User: How can a nanobody grip a helical surface that mixes greasy side chains with polar and charged ones? The target is the dimerisation/phosphoacceptor domain-containing protein of a signal transduction histidine kinase from Bacteriovoracaceae.

Target: MSEEELKTLALEERTFLHDMSNHIVVAHGMATFALKVIKTNPNVDVKEVERLEKSISAINKMTELIQERRLLLHERS

Starting nanobody: QVQLVETGGGLVQAGGSLRLSCAASGNGVIILAMGWYRQAPGKQRELVAAIFGEDVPLYADSVQGRFTISRDNAKNAVYLQMNSLTPEDTAVYFCNAGVLGLGGDYEVIDYWGQGTQVTVSS

Predicted starting complex, target first:
């Protein structure tokens, strides 16, 4: 793989990570907002809250993976 | 730490417009959402509008179609254009940023501005 091909792939990866990061940030924020609202309802099913909390945890893991990858890409640039 | 600097409140007649501005400062933070809440006397603070990420807005039903939120991502600033104002919009408006906490517990930390008064007279 040529040096120019590597530079092109790196730019494409930076663009992908930026786009993914924005979607993940939106999902994280919206899910957290929804959870806060749902918890104000005393009749809410605890299992539904747990499922949403687990979803937010998974979204946070995606954020961590993206940030680690972005740092690695930055260090090589 | 995140600091929020807000401007733009004031007195306006019904049917008028105002534009609120808020800029966030802070290094190395992930801001999940920025926006505006309001609190009228004797009422709870309520969401007015927010932008999630770079460009996904959410509006309270009471302001949909009248207010527009926008973000300048380079300045980390958010703006609320308030049109067709009514006396029911009278409140203290607070800039808010929801920031992902630095720990591993997924806590979202809310930062708040000091508030700016918007008064809509009939």
């Amino acid at each position: 793989m040529s040096e120019e091909e590597l530079k092109t792939l790196a730019l494409e990866e930076r663009t992908f990570l930026h786009d993914m990061s924005n979607h993940i940030v939106v999902a994280h924020g919206m899910a957290t907002f929804a959870l806060k609202v749902i918890k104000t309802n005393p009749n809410v099913d605890v299992k539904e809250v747990e499922r949403l909390e687990k979803s937010i945890s998974a979204i946070n893991k995606m954020t961590e993976l993206i940030q680690e990858r972005r740092l690695l890409l930055h260090e090589r640039s | 730490q995140v600091q929020l600097v807000e401007t733009g409140g004031g007195l306006v007649q019904a049917g008028g417009s105002l534009r609120l501005s808020c800029a966030a400062s802070g290094n190395g933070v992930i801001i999940l959402a920025m926006g505006w809440y309001r609190q009228a006397p004797g009422k709870q603070r309520e969401l007015v509008a927010a932008i999630f990420g770079e460009d996904v807005p959410l509006y309270a039903d009471s302001v949909q179609g009248r207010f527009t939120i926008s973000r300048d991502n380079a300045k980390n600033a958010v703006y609320l254009q308030m049109n067709s104002l009514t006396p029911e919009d009278t409140a203290v408006y607070f800039c808010n940023a929801g920031v992902l906490g630095l720990g591993g517990d997924y806590e979202v930390i809310d930062y708040w501005g000091q508030g700016t008064q918007v008064t809509v007279s009939s």

Model: It has to cover the hydrophobic groups without burying polar ones unpartnered. At the start, the binder's CDR2 and framework L47 cover target V26, G29, M30 and F33. CDR1 meets target V25, H28, G29 and Q67, while CDR3 reaches H28, T32, K36 and N60. Numbering is sequential along each chain, with no antibody scheme. All structures and outcomes here are computed from a model's assessment of the interface, not measured.

User: What does L58Y do in the binder's CDR2?

Model: It comes out behind the starting design in the prediction. L58 rests against target F33, and with tyrosine the model cannot place the binder reliably. The larger ring may crowd that spot.

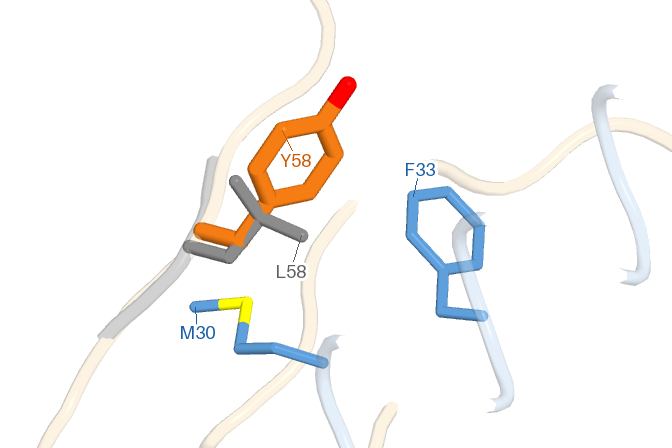
L58Y near target M30 and F33, with the old side chain gray, the new one orange and target residues blue. Dashes in these pictures mark polar contacts in a single prediction; the text follows the consensus of the predictions, so the two can differ.

User: And D55E in the same loop?

Model: The predicted effect is strongly negative. D55 only grazes target N22, yet lengthening it leaves no dependable pose. So faint a contact does not explain the result.

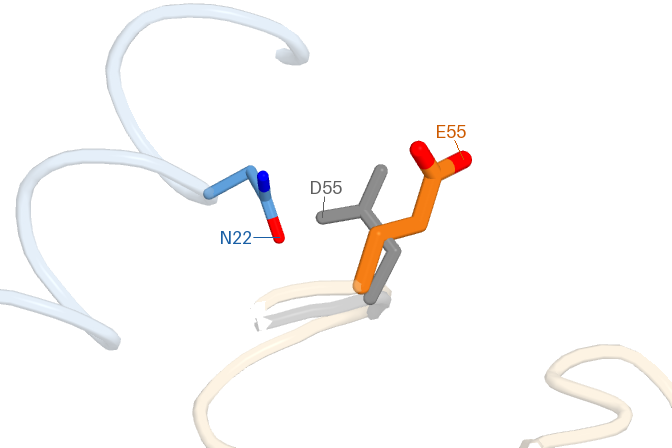
D55E beside target N22.

User: What about E54I?

Model: This candidate is expected to be a much weaker binder. E54 hydrogen-bonds to target H18, lies against N22 and bonds to it through the backbone. Isoleucine cannot make the side-chain bond, a plausible reason the pose becomes uncertain.

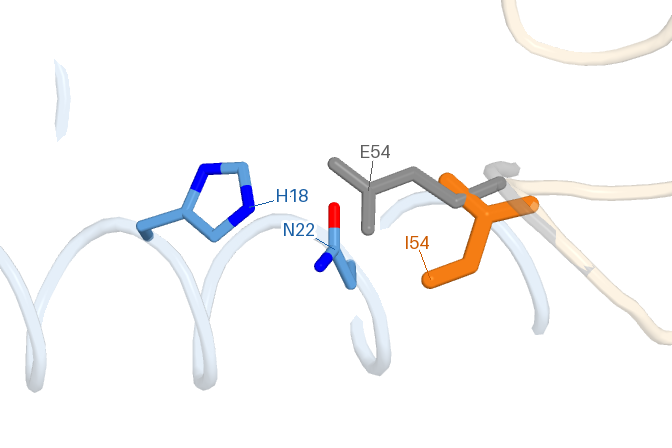
E54I with target H18 and N22.

User: And E54D?

Model: It is also heavily disfavored by the calculation, with no settled pose. Aspartate keeps the charge but is one carbon shorter, so target H18 seems to need both glutamate's reach and its polar tip.

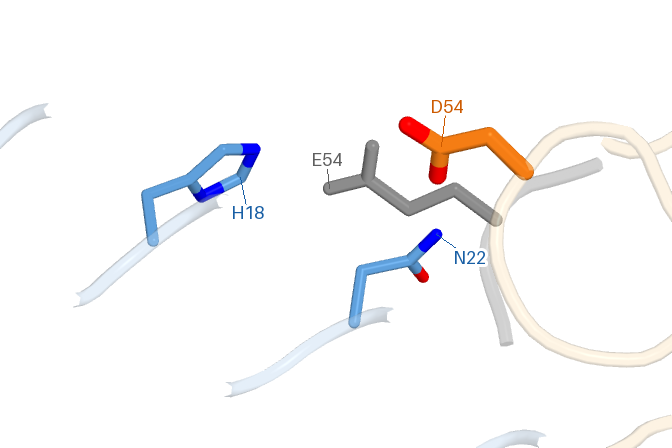
E54D laid onto the earlier pose, with target H18 and N22.

User: How do G98L and V108T fare together in CDR3?

Model: The pair comes out ahead in the prediction and becomes the running best. G98 has no steady contact, whereas L98 leans on target T32, which binder position 108 touches as either valine or threonine. Extra coverage of T32 may help, but neither edit can be credited alone.

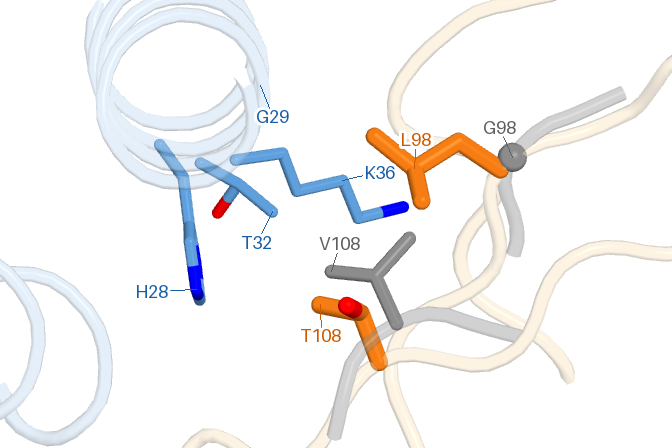
G98L and V108T near target H28, G29, T32 and K36.

User: What if F52W and Y106G are added?

Model: That candidate is inferior to the running best by the score. W52 covers the same target residues as F52, namely V26, G29, M30 and F33, but binder L58 loses F33. In CDR3, Y106's contact with target N60 gives way to backbone hydrogen bonds from G106 to target H28 and from G104 to N60. This candidate alone cannot separate the two effects.

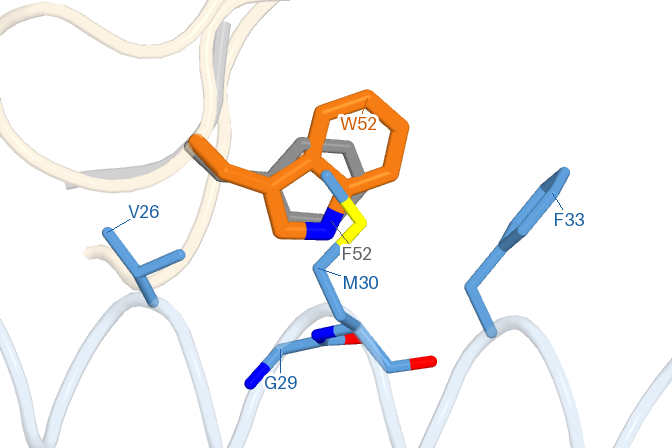
F52W against target V26, G29, M30 and F33.

User: And G53S with E54D?

Model: The predicted effect is sharply negative, and the pose is unreliable. Binder G53 lightly brushes target N22, V25 and V26, where a serine might be cramped. But E54D does similar damage alone, so little can be said about G53S.

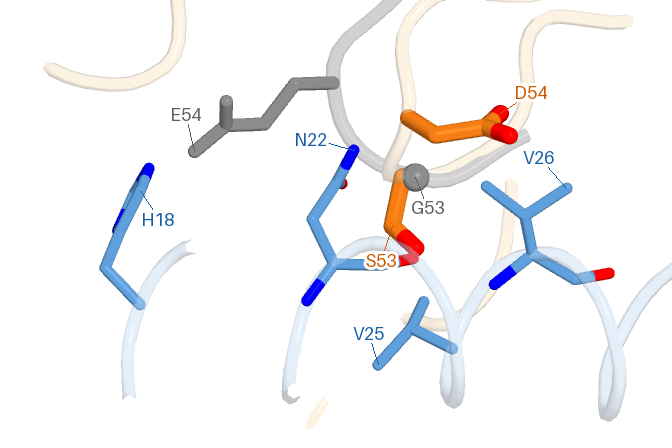
G53S and E54D laid onto the earlier pose, near target H18, N22, V25 and V26.

User: What about I30L with F52H?

Model: They fall far behind in the prediction. Binder I30 touches target Q67 and F52 covers the hydrophobic patch, but the edited binder finds no convincing placement. A polar histidine may suit that patch poorly, though I30L could contribute.

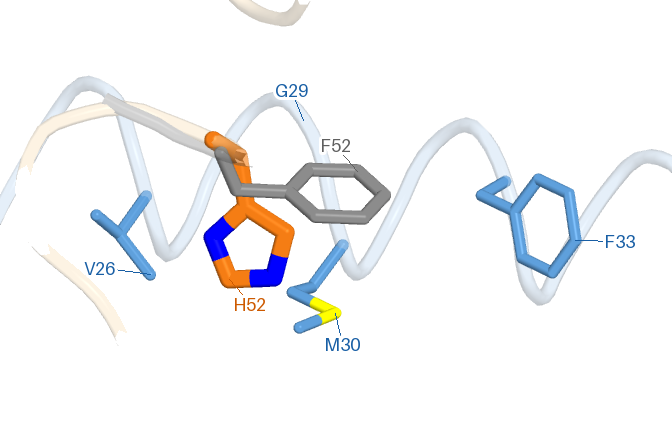
F52H laid onto the earlier pose, with target V26, G29, M30 and F33.

User: What does Y106G do alone?

Model: It is favored by the calculation and joins the running best. The tyrosine's contact with target N60 disappears, while the G106 backbone bonds to target H28 and the G104 backbone to N60. Glycine probably lets the loop settle closer to the helix. This also points to F52W as the liability in the earlier pairing.

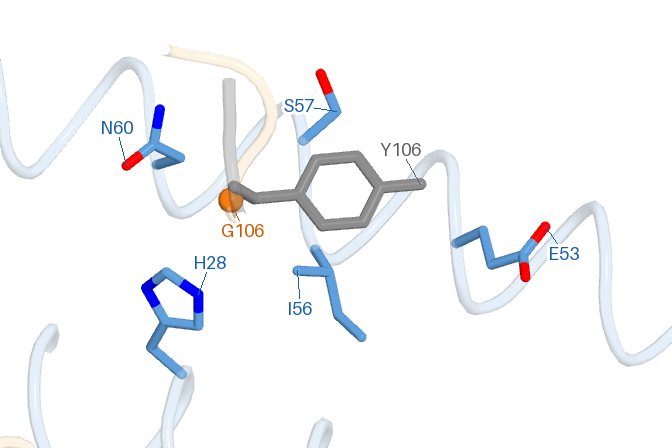
Y106G near target H28, I56, S57 and N60.

User: And G101L in that loop?

Model: The candidate is expected to be a stronger binder, so the edit carries forward. Neither glycine nor leucine makes steady target contact here, but binder D105 now touches and hydrogen-bonds to target S57. The benefit may be indirect, with leucine restricting the loop's shape.

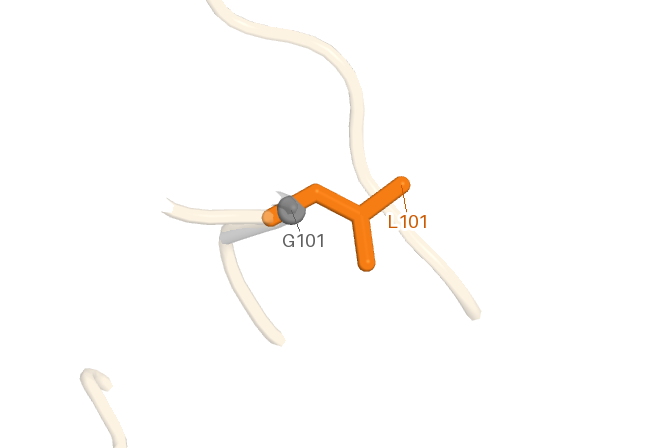
G101L, with no target residue close enough to draw.

User: What happens with L32I in the binder's CDR1?

Model: It is far inferior to the running best by the score. Leucine spans target V25, H28 and G29, while isoleucine misses G29. Binder L58 loses target F33, and the bonds to target N60 and S57 vanish, despite other contacts forming with F33 and T63. Branching nearer the backbone may shift how the binder sits.

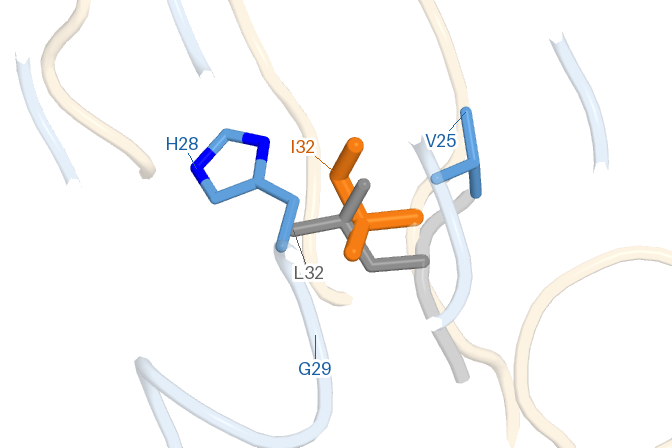
L32I with target V25, H28 and G29.

User: How about G106N?

Model: The calculation disfavors it. Asparagine touches and hydrogen-bonds to target N60, but the backbone bond to target H28 goes, as do G104's bond to N60 and D105's hold on target S57. The new bond apparently cannot repay those losses.

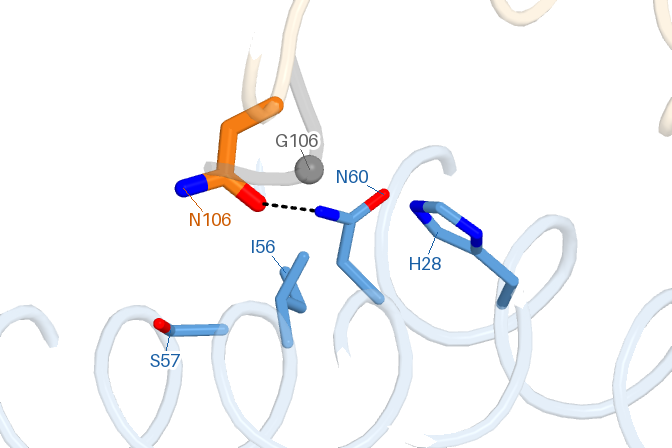
G106N near target H28, I56, S57 and N60.

User: And G106T?

Model: It comes out far behind in the prediction. Threonine only skims target N60 and E64, and the same loop bonds are lost, although binder L100 reaches target T63. Tyrosine, asparagine and threonine all trail glycine, suggesting that this loop arrangement leaves little room for a side chain.

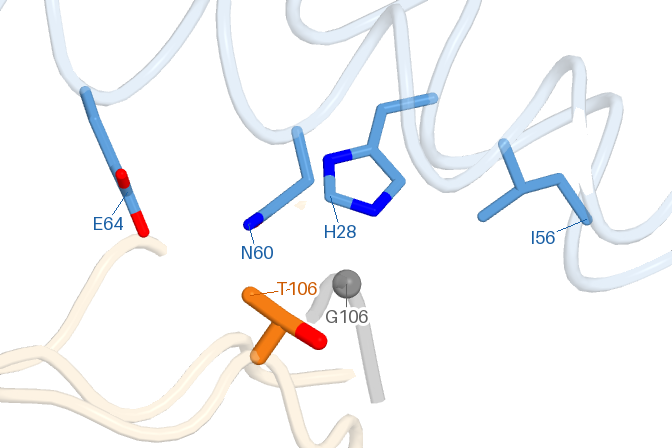
G106T near target H28, I56, N60 and E64.

User: What does D105T do?

Model: Its predicted effect is negative. Aspartate bonds to target S57, whereas threonine merely brushes target N60. Binder L100 gains target T63, but G106 loses its bond to H28, so the aspartate may help hold the loop in place.

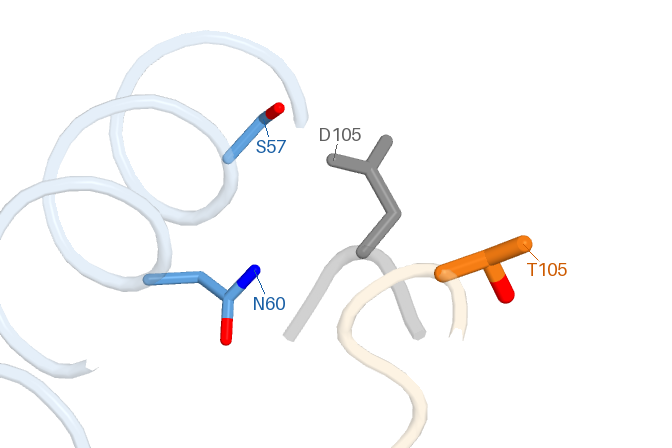
D105T with target S57 and N60.

User: And D110F, further along CDR3?

Model: This is expected to be a far weaker binder. D110 forms a salt bridge with target K36, while phenylalanine can only lie against the lysine. Binder L100 again reaches target T63, and the loop's bonds to N60 and S57 disappear. The charge pair probably anchors CDR3.

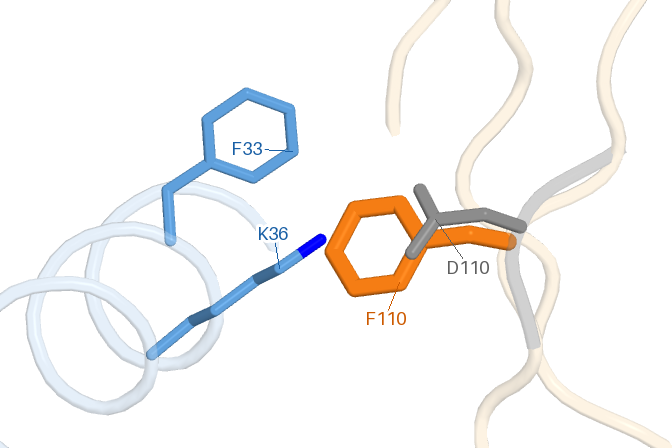
D110F beside target F33 and K36.

User: What about L32D on the binder?

Model: The calculation strongly disfavors it. Aspartate hydrogen-bonds to target H28 and still touches G29, but gives up V25, and binder D105 sits less snugly on target S57. Burying a charge in place of leucine likely costs more than the bond returns.

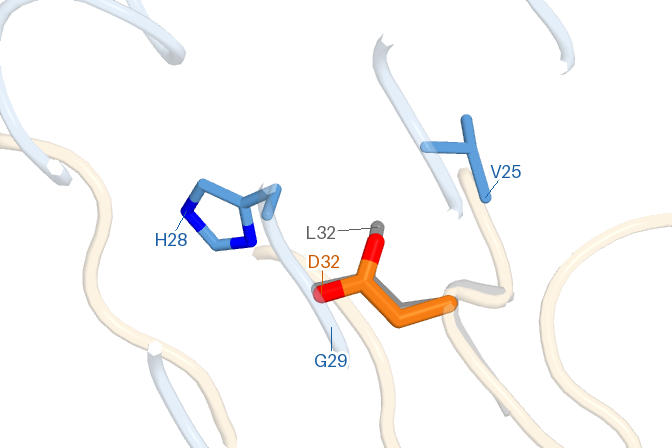
L32D with target V25, H28 and G29.

User: How do L98I and D110E fare?

Model: Together they are inferior by the score. E110 keeps the salt bridge to target K36, while I98 only grazes target T32, which leucine covers. That looser fit may be responsible, but the longer acid cannot be excluded.

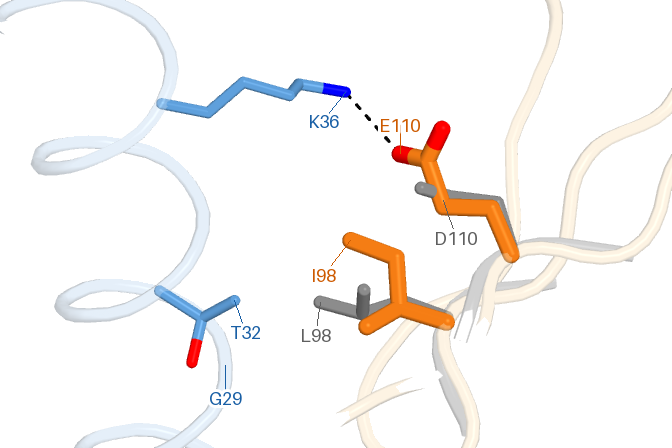
L98I and D110E near target G29, T32 and K36.

User: And L98Q?

Model: It comes out about level in the prediction, so the running best keeps leucine. Glutamine also rests on target T32, which suggests that reach and shape matter more here than hydrophobicity.

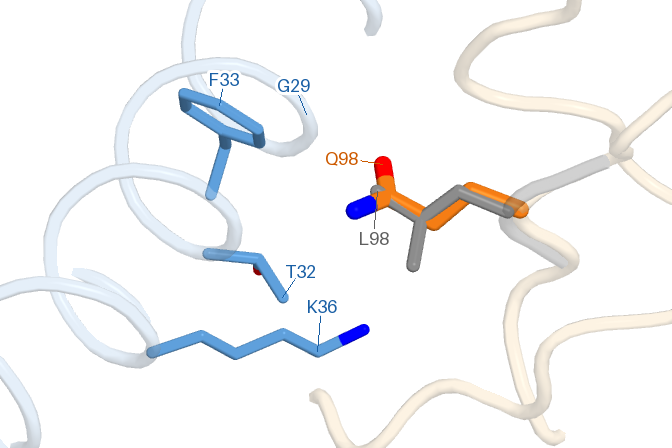
L98Q near target G29, T32, F33 and K36.

User: What does L32F do on the binder?

Model: The predicted effect is large and negative. The ring touches target V25 and H28 but misses G29. Binder L100 moves from H28 to target N60, G106 replaces G104 in bonding to N60, and D105's bond to target S57 breaks. The bulk seems to displace CDR3. Of the residues tried here, only leucine spans V25, H28 and G29.

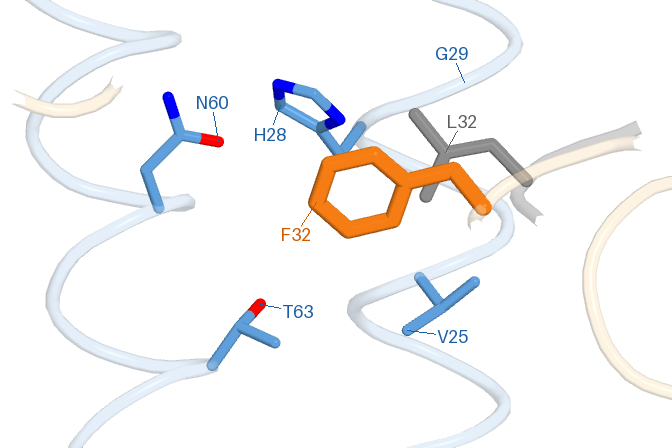
L32F near target V25, H28, G29, N60 and T63.

User: Which design is best overall?

Model: The one carrying G98L, G101L, Y106G and V108T, all in CDR3. It is far superior to the start by the score, and its predicted interface is confident.

Final sequence: QVQLVETGGGLVQAGGSLRLSCAASGNGVIILAMGWYRQAPGKQRELVAAIFGEDVPLYADSVQGRFTISRDNAKNAVYLQMNSLTPEDTAVYFCNALVLLLGGDGETIDYWGQGTQVTVSS

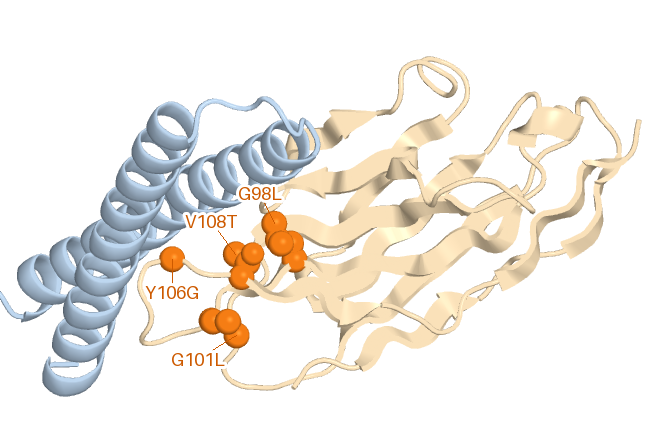
The final complex, with the target pale blue, the binder pale orange and side chains that differ from the start as orange spheres.

User: So what does this target want from a binder?

Model: The predictions favor a closely fitted hydrophobic center. Binder F52 covers target V26, G29, M30 and F33, supported by L47, V56 and L58, while binder L32 spans target V25, H28 and G29.

Around that center, they favor binder E54 reaching target H18 and N22, an acid at binder 110 facing target K36, and D105 bonding to target S57. Binder G104 and G106 offer their backbones to target N60 and H28, with L100 also against H28 and L101 apparently shaping the loop. Target T32 is covered by binder T108 and by leucine or glutamine at 98.

On the binder, the predictions argue against larger rings at 52 or 58, shortening or removing the acid at 54, lengthening D55, replacing L32, giving up the acids at 105 or 110, and putting a side chain at 106.